Mutating a minibinder against a bacterial cytoplasmic protein

The target is a cytoplasmic protein from Gammaproteobacteria: MTSKSRIGTATGLFTALGLATALAQSPALDPVRVAPHIYESVLDNERVRVLKVTERSGETPPLHAHPDRVVIFLSPCAWMETADDGRTIMQSYKLGDVLWAGRITHGGKTSRVVQECSILEIELK

The starting binder has 63 residues: FFFFFSFISRRQRKEIIRILEDLLKDPRLRKVPGADDLKSAIKLALKRLKKQLKRDEDDSFYI

Backbone model:
């Protein structure tokens, strides 16, 4: 019954996926906690937390988790991102560019800052 | 991964505009280091979002 155990176990693991998602949003991966040299909380009210982000050229931010947020670029920014298939993609933005960024856990060896970068992130509660 | 930042609905864009406008009214923003630069960046972002919203309305009117 090896094929049954793989399916049943996999289904149980998918159900437990909700638990893994909850762990990804835990304080242990809060960017202000894990990378206080990059992420500074500058305003925290009932609706948002505003982070000022300063990344230096060549930096690889440690693993951290973001909630849904608005991203505003305070300077030109560029990163080299490594996709799951190993392709390297350069992403760049200009002063005043605005993005909606969905919930994500990232960092570590998957991205590298190309140039000094200032960003405002407005986390939605 | 990055693809989440590209999916902004018309409703979300309006919501983001309200959030940014409310943030500009928060008196605590004046106490943030570099507040003038932050306010200028937020205002620029609002201008761009509102311009994008007008283009999207033109496209959706076609539907």
């Amino acid at each position: 019954m090896t094929s049954k155990s793989r399916i049943g176990t996999a289904t149980g693991l998918f159900t437990a996926l909700g638990l893994a998602t909850a762990l990804a949003q835990s304080p242990a991966l809060d960017p202000v906690r894990v990378a206080p040299h990059i992420y500074e909380s500058v305003l925290d009210n009932e609706r948002v937390r505003v982070l000022k982000v300063t990344e230096r050229s060549g930096e690889t931010p440690p693993l951290h988790a973001h909630p849904d947020r608005v991203v505003i670029f305070l300077s030109p920014c560029a990163w080299m991102e490594t996709a799951d298939d190993g392709r390297t993609i350069m992403q760049s933005y200009k002063l005043g560019d605005v993005l909606w960024a969905g919930r994500i856990t990232h960092g570590g060896k998957t991205s590298r800052v190309v140039q000094e970068c200032s960003i405002l992130e407005i986390e939605l509660k | 991964f990055f693809f989440f930042f590209s999916f902004i609905s018309r409703r979300q864009r309006k919501e983001i505009i309200r959030i940014l406008e409310d943030l500009l009214k928060d008196p605590r923003l004046r106490k943030v280091p570099g507040a003038d630069d932050l306010k200028s960046a937020i205002k620029l972002a609002l201008k761009r979002l509102k311009k994008q919203l007008k283009r999207d309305e033109d496209d959706s009117f076609y539907i």

The site is a largely hydrophobic face of the target's β-strands, including Leu43, Val50, Ile72, Val98, Trp100, Leu120, Ile122 and Leu124, bordered by polar residues such as Asn45, Arg47 and Asp97. The binder covers it with three helices, their connecting loops and a phenylalanine-rich N-terminal tail. Every structure and effect described here is computed, and none has been measured. Each step mutates the working design, the best binder so far, which is initially the starting sequence.

What happens with asparagine in place of Phe2, serine in place of Phe3, aspartate in place of Arg28 and arginine in place of Val32? The set is predicted to weaken binding and is dropped. The two tail positions make little contact before or after. Arg32 adds a hydrogen bond to the backbone of target Val42, but the short Asp28 loses the arginine's packing against target Asn45. That loss may outweigh the gain, though four simultaneous mutations leave the cause open.

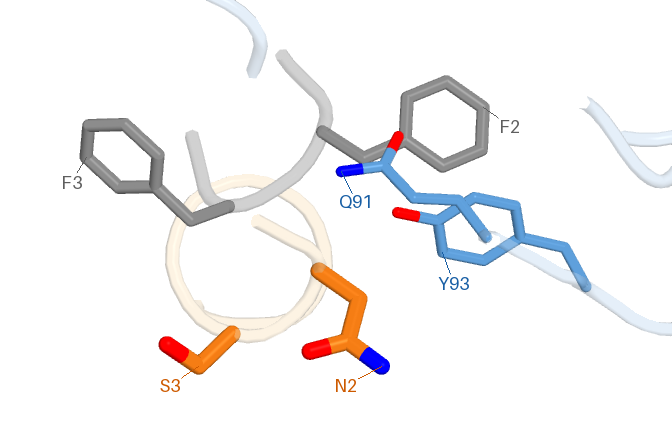
Asparagine in place of Phe2 and serine in place of Phe3 near target Gln91 and Tyr93, with old side chains gray, new ones orange and target residues blue. Each close-up shows one of several predicted models, with close polar atoms joined by dashes; only those that persist from model to model count as bonds in the text.

How does the binder fare with aspartate in place of Ile19? Predicted binding is greatly reduced, and the starting design stays. Ile19, in the first helix, rests against target Leu124, whereas the variant has no reliable bound structure. In this setting, trading a hydrophobic contact for a charge probably costs too much.

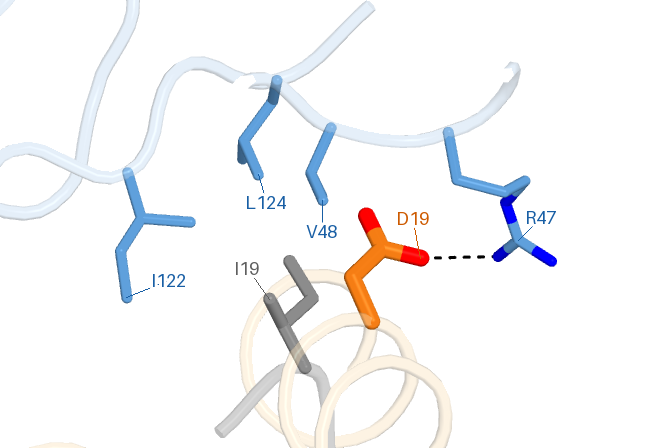
Aspartate in place of Ile19, with target Arg47, Val48, Ile122 and Leu124.

What about leucine in place of Ile8, arginine in place of Glu15, aspartate in place of Gly34 and phenylalanine in place of Leu38? Together they are predicted to strengthen binding, and all four enter the working design. Two positions that had no steady contact now have partners: Arg15 hydrogen-bonds to the backbone of target Lys125, and Asp34 forms a salt bridge with target Lys52. In the third helix, Phe38 keeps the leucine's contact with target Leu120 and spreads its larger ring to Lys52 and Leu74. Leu8 retains target Trp100 but gives up Leu99. The binder also shifts, bringing Phe2 against target Phe73, Trp79 and Leu99, so no single mutation can take the credit.

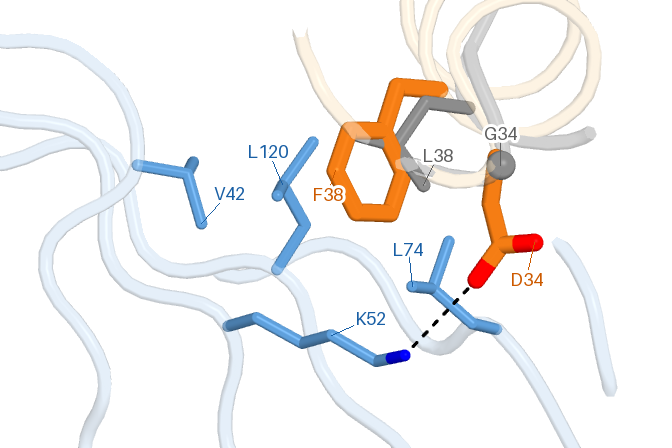
Phenylalanine in place of Leu38 and aspartate in place of Gly34, with target Val42, Lys52, Leu74 and Leu120.

What follows from lysine in place of Phe3, leucine in place of both Arg15 and Ile19, and glutamine in place of Leu44? This combination is predicted to be very damaging. Phe3 now lies against target Trp100 and shares a backbone hydrogen bond with it, and Lys3 keeps neither interaction. Leu15 has no side-chain donor for the backbone of target Lys125, and Gln44 leaves target Gly96. Leu19 adds target Val48 to its packing, apparently too little compensation as the binder shifts. The working design stands.

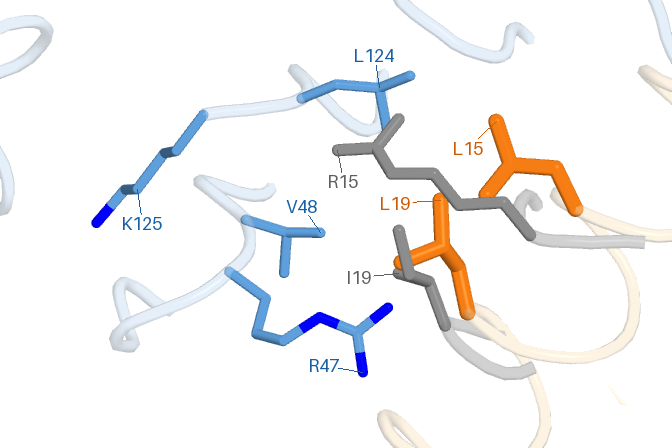
Leucine in place of Ile19 and Arg15, with target Arg47, Val48, Leu124 and Lys125.

What does tryptophan in place of Leu20 do? It is predicted to weaken binding sharply and is discarded. Leu20 packs from the first helix onto target Ile122. With tryptophan, no dependable complex emerges, which suggests that its rigid double ring is too bulky for the space.

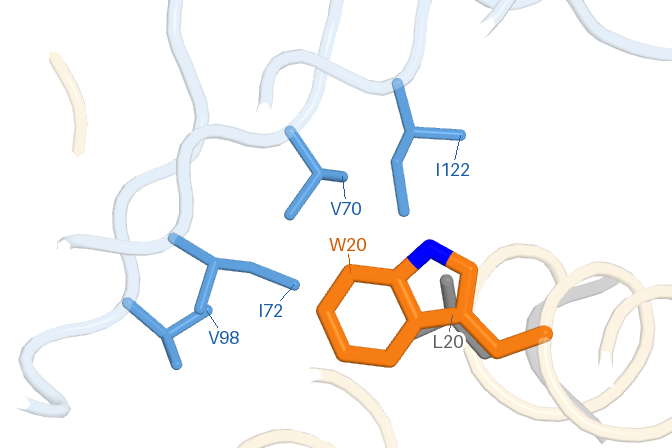
Tryptophan in place of Leu20, with target Val70, Ile72, Val98 and Ile122.

How does tyrosine in place of both Phe5 and Leu23 turn out? Predicted binding falls steeply, so neither is kept. Both original residues occupy hydrophobic patches: Phe5 on target Val70, Val98, Leu99 and Trp100, and Leu23 on target Leu43, Val50 and Ile122. The variant's placement is uncertain. Burying a hydroxyl without a partner could be costly at either site, and position 23 must also fit a ring.

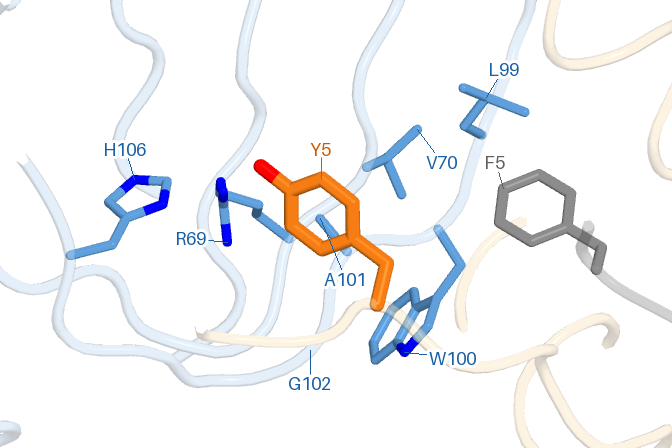
Tyrosine in place of Phe5, overlaid on the earlier pose, with target Val70, Leu99, Trp100 and Ala101.

What comes of valine in place of Phe2, phenylalanine in place of Leu20, isoleucine in place of Leu23 and leucine in place of Ile42? Predicted binding is reduced, and the set is left behind. All four stay hydrophobic, but shape seems to matter too. Val2 loses the phenylalanine's broad packing, Ile23 trades the leucine's partners for target Val48, and Leu42 slips off target Leu120. Phe20 does reach target Val70 as well as Ile122, but the binder moves and Phe3 loses its backbone bond to target Trp100.

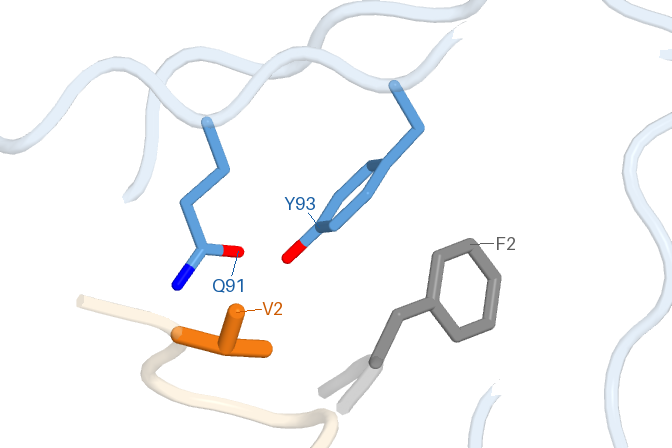
Valine in place of Phe2, with target Gln91 and Tyr93.

What is the effect of glutamate in place of Asp26, valine in place of Leu29, tyrosine in place of Phe38 and alanine in place of Leu44? These mutations are predicted to be severely damaging, and the working design is retained. No trustworthy pose remains to show why. They lengthen the side chain that hydrogen-bonds to target Asn45, shrink those touching target Leu43 and Gly96, and add a hydroxyl to the ring beside target Leu74 and Leu120. Any of these could contribute.

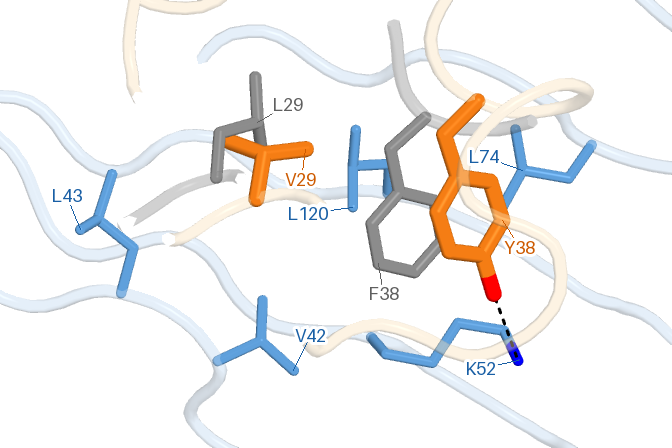
Tyrosine in place of Phe38 and valine in place of Leu29, with target Leu43, Lys52, Leu74 and Leu120.

And valine in place of Asp26? On its own it is predicted to weaken binding greatly, and it is not adopted. Asp26 sits in the loop between the first two helices and hydrogen-bonds to target Asn45. Valine cannot make that side-chain bond, and the complex is no longer modelled with confidence. The aspartate may also help shape the binder's own turn.

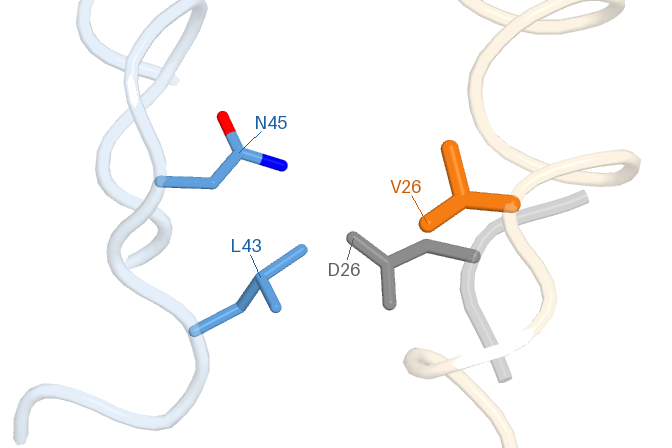
Valine in place of Asp26, with target Leu43 and Asn45.

What results from phenylalanine in place of Leu23 and tyrosine in place of Arg28? Predicted binding is much reduced, so the pair is set aside. The variant finds no convincing position on the target. A ring at 23 may crowd the patch that leucine fills, while tyrosine may be unable to reproduce Arg28's packing on target Leu43 and hydrogen bond to the backbone of Asp44.

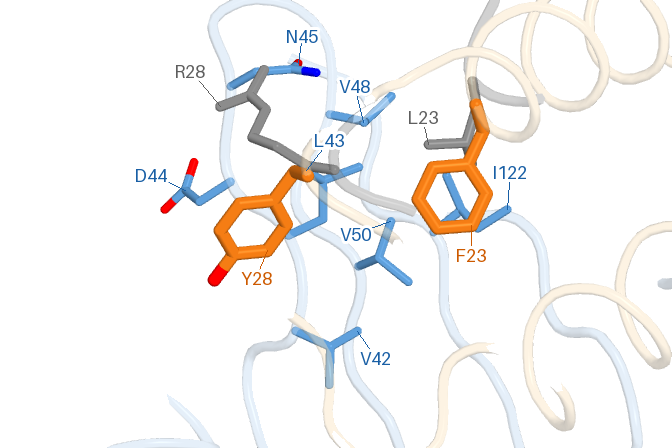
Phenylalanine in place of Leu23 and tyrosine in place of Arg28, with target Leu43, Asp44, Val50 and Ile122.

How about lysine in place of Leu23, isoleucine in place of Val32, and tyrosine in place of both Leu44 and Arg48? A large loss of binding is predicted, and none is carried forward. Lysine brings a charge to the hydrophobic patch around target Val50, and Tyr48 cannot make the arginine's salt bridge to target Asp97. Both are plausible causes, but with no reliable structure they cannot be separated from the extra bulk at 32 and 44, beside target Val42 and Gly96.

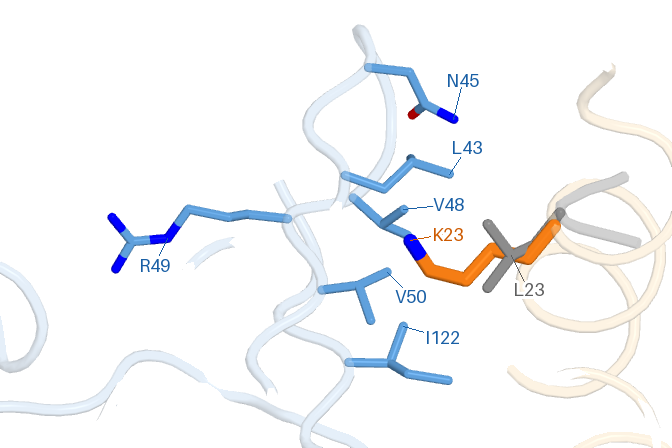
Lysine in place of Leu23, overlaid on the earlier pose, with target Leu43, Val48, Val50 and Ile122.

What does tryptophan in place of Arg15 bring? It is predicted to be highly damaging, and arginine stays. Trp15 packs against target Leu124, but the hydrogen bond to the backbone of target Lys125 disappears, and Phe2 loses several contacts. As with the earlier leucine, a hydrophobic side chain seems a poor substitute for a long, flexible donor here.

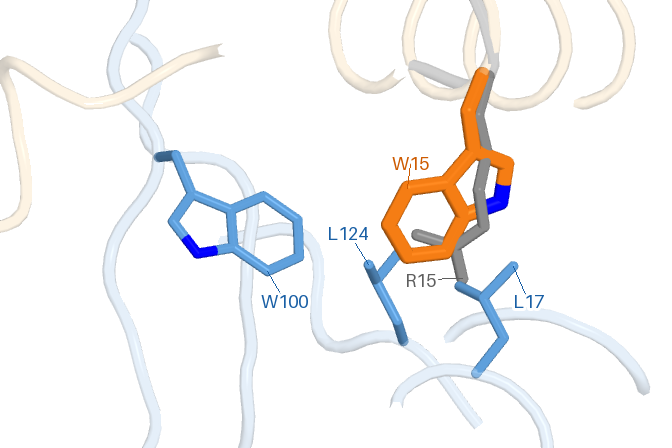
Tryptophan in place of Arg15, with target Leu17, Trp100 and Leu124.

What changes with methionine in place of Leu20? Predicted binding is essentially unchanged, so the working design keeps leucine. Met20 holds on to target Ile122 and adds Val70, while the binder shifts and exchanges some tail contacts for others. A slender, flexible chain presumably adapts where tryptophan cannot.

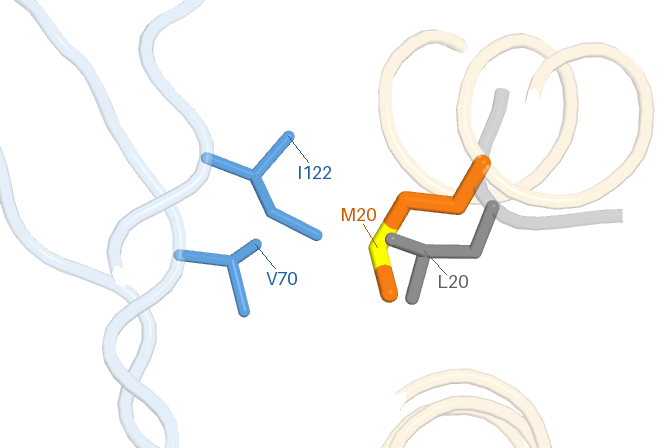
Methionine in place of Leu20, with target Val70 and Ile122.

Where do methionine in place of Phe1, phenylalanine in place of Leu29, serine in place of Val32 and asparagine in place of Arg48 lead? The group is predicted to weaken binding and is not retained. Met1 gains contacts with target Glu81 and His106, and Phe29 packs on target Leu43 as leucine does. However, the small, polar Ser32 lets go of target Val42, and Asn48 loses both the salt bridge to target Asp97 and the hydrogen bond to the backbone of Gly96. These losses are likely contributors.

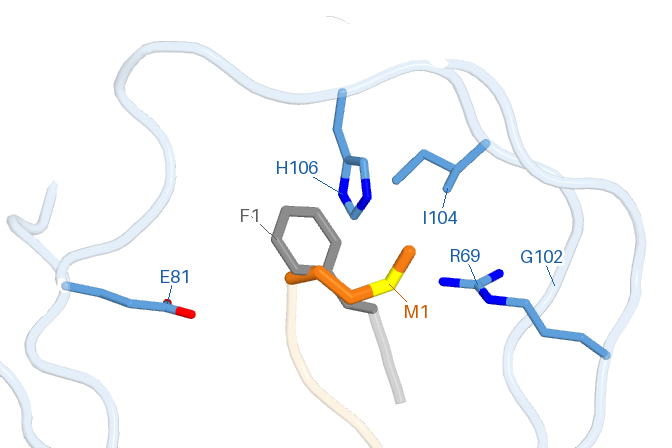
Methionine in place of Phe1, with target Glu81, Ile104 and His106.

What does aspartate in place of Ile19 do in the present working design? This time it is predicted to be advantageous, and it is kept. Asp19 gives up target Leu124 and forms a salt bridge with target Arg47, which binder Asp22 releases. Binder Ile16 takes over the packing on Leu124. The mutation that was predicted to be so damaging in the starting sequence now has four other mutations around it. One is Arg15, a helical turn away and now close to target Arg47, so the aspartate may ease repulsion between the two positive charges. The earlier Glu15 would instead have put another negative charge beside it.

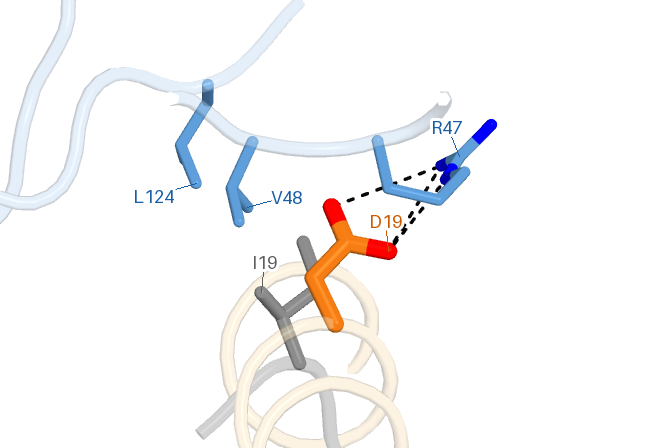
Aspartate in place of Ile19, with target Arg47, Val48 and Leu124.

What happens with alanine in place of Phe2 and methionine in place of Leu8? Predicted binding drops markedly, and both are discarded. Phe2 only grazes the target by now, as does alanine, and Met8 preserves the contact with target Trp100. In the third helix, Ala41 and Leu44 lose their packing on target Ile72 and Val98, although Arg48 regains target Asp97. These changes do not readily explain so large an effect.

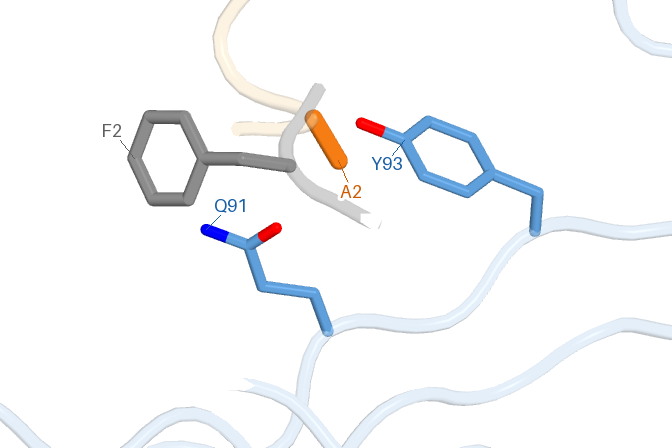
Alanine in place of Phe2, with target Gln91 and Tyr93.

How does threonine in place of Asp26 fare? It is predicted to weaken binding substantially, so aspartate remains. The bond to target Asn45 gives way to a complex too uncertain to interpret. Threonine can form hydrogen bonds, so polarity alone seems insufficient. Together with the valine and glutamate variants, this suggests a need for aspartate's particular length and charge.

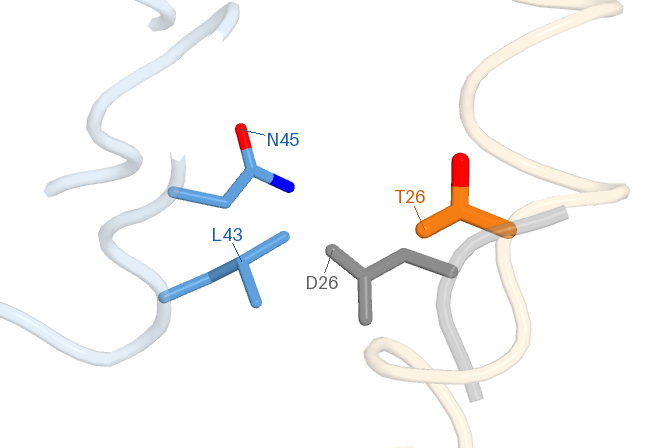
Threonine in place of Asp26, with target Leu43 and Asn45.

What about valine in place of Phe2 with isoleucine in place of Leu23? The pair is predicted to be very damaging and is dropped. Val2 has no lasting contact. Ile23 keeps target Leu43, Val48 and Ile122 but misses Val50, and binder Leu29 and Ala41 lose their packing too. Branching nearer the backbone may spoil the fit, though Phe2 is also replaced in other variants with reduced predicted binding and could share the responsibility.

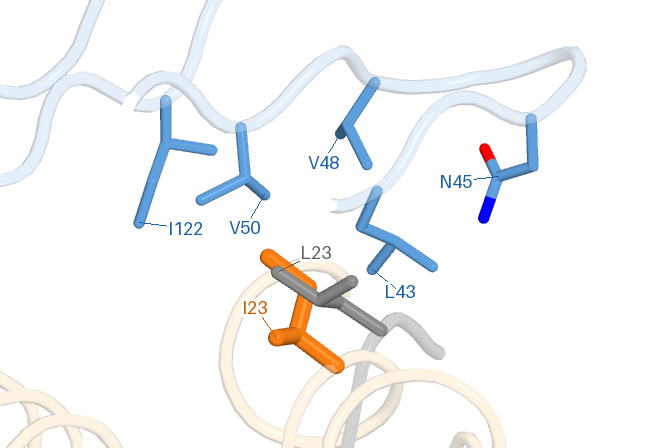
Isoleucine in place of Leu23, with target Leu43, Val48, Val50 and Ile122.

What is the result of glycine in place of Phe4 and phenylalanine in place of Leu29? Predicted binding is improved, and both join the working design. Position 4 only brushes target Trp100 either way, and position 29, in the second helix, still packs on target Leu43, so the contacts do not explain the gain. The larger ring may cover Leu43 better, or glycine may let the tail settle. Phe29 also appears in an earlier set predicted to weaken binding, and neither mutation is tested alone.

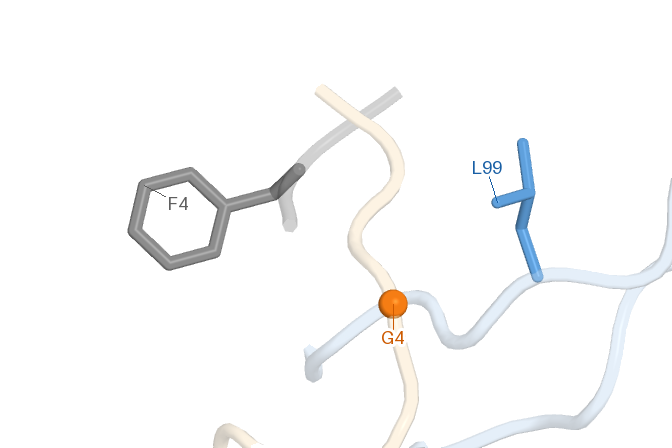
Glycine in place of Phe4, with target Leu99.

This is the best design overall, with a confidently modelled interface and predicted binding far better than at the start: FFFGFSFLSRRQRKRIIRDLEDLLKDPRFRKVPDADDFKSAIKLALKRLKKQLKRDEDDSFYI

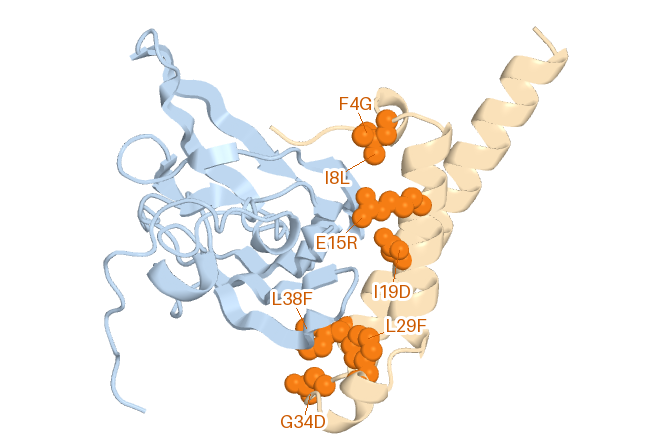
The whole final complex, with the target pale blue, the binder pale orange and side chains that differ from the start as orange spheres.

The predictions favor a binder that covers this target's strands with closely fitted hydrophobic side chains. Leu23 sits among target Leu43, Val48, Val50 and Ile122, and every variant replacing it has reduced predicted binding, though always alongside other mutations. Position 20 suits leucine or methionine against target Ile122. Phe38 and Ile42 cover target Leu120, Phe29 and Val32 meet target Leu43 and Val42, and small alanines at 41 and 45 lie on target Ile72. Around target Trp100, Phe3 supplies a backbone hydrogen bond while Phe5, Leu8 and Ile16 supply packing.

At the rim, the predictions favor specific polar partners: aspartate at 26 for target Asn45, and arginines at 15, 28 and 48 for the target backbone at Lys125, Asp44 and Gly96. Aspartate at 19 suits target Arg47, but only in the background that includes Arg15. They disfavor tryptophan at 15 or 20, substitutes for Asp26 and, less certainly, rings or charge at 23 and replacements for Phe2.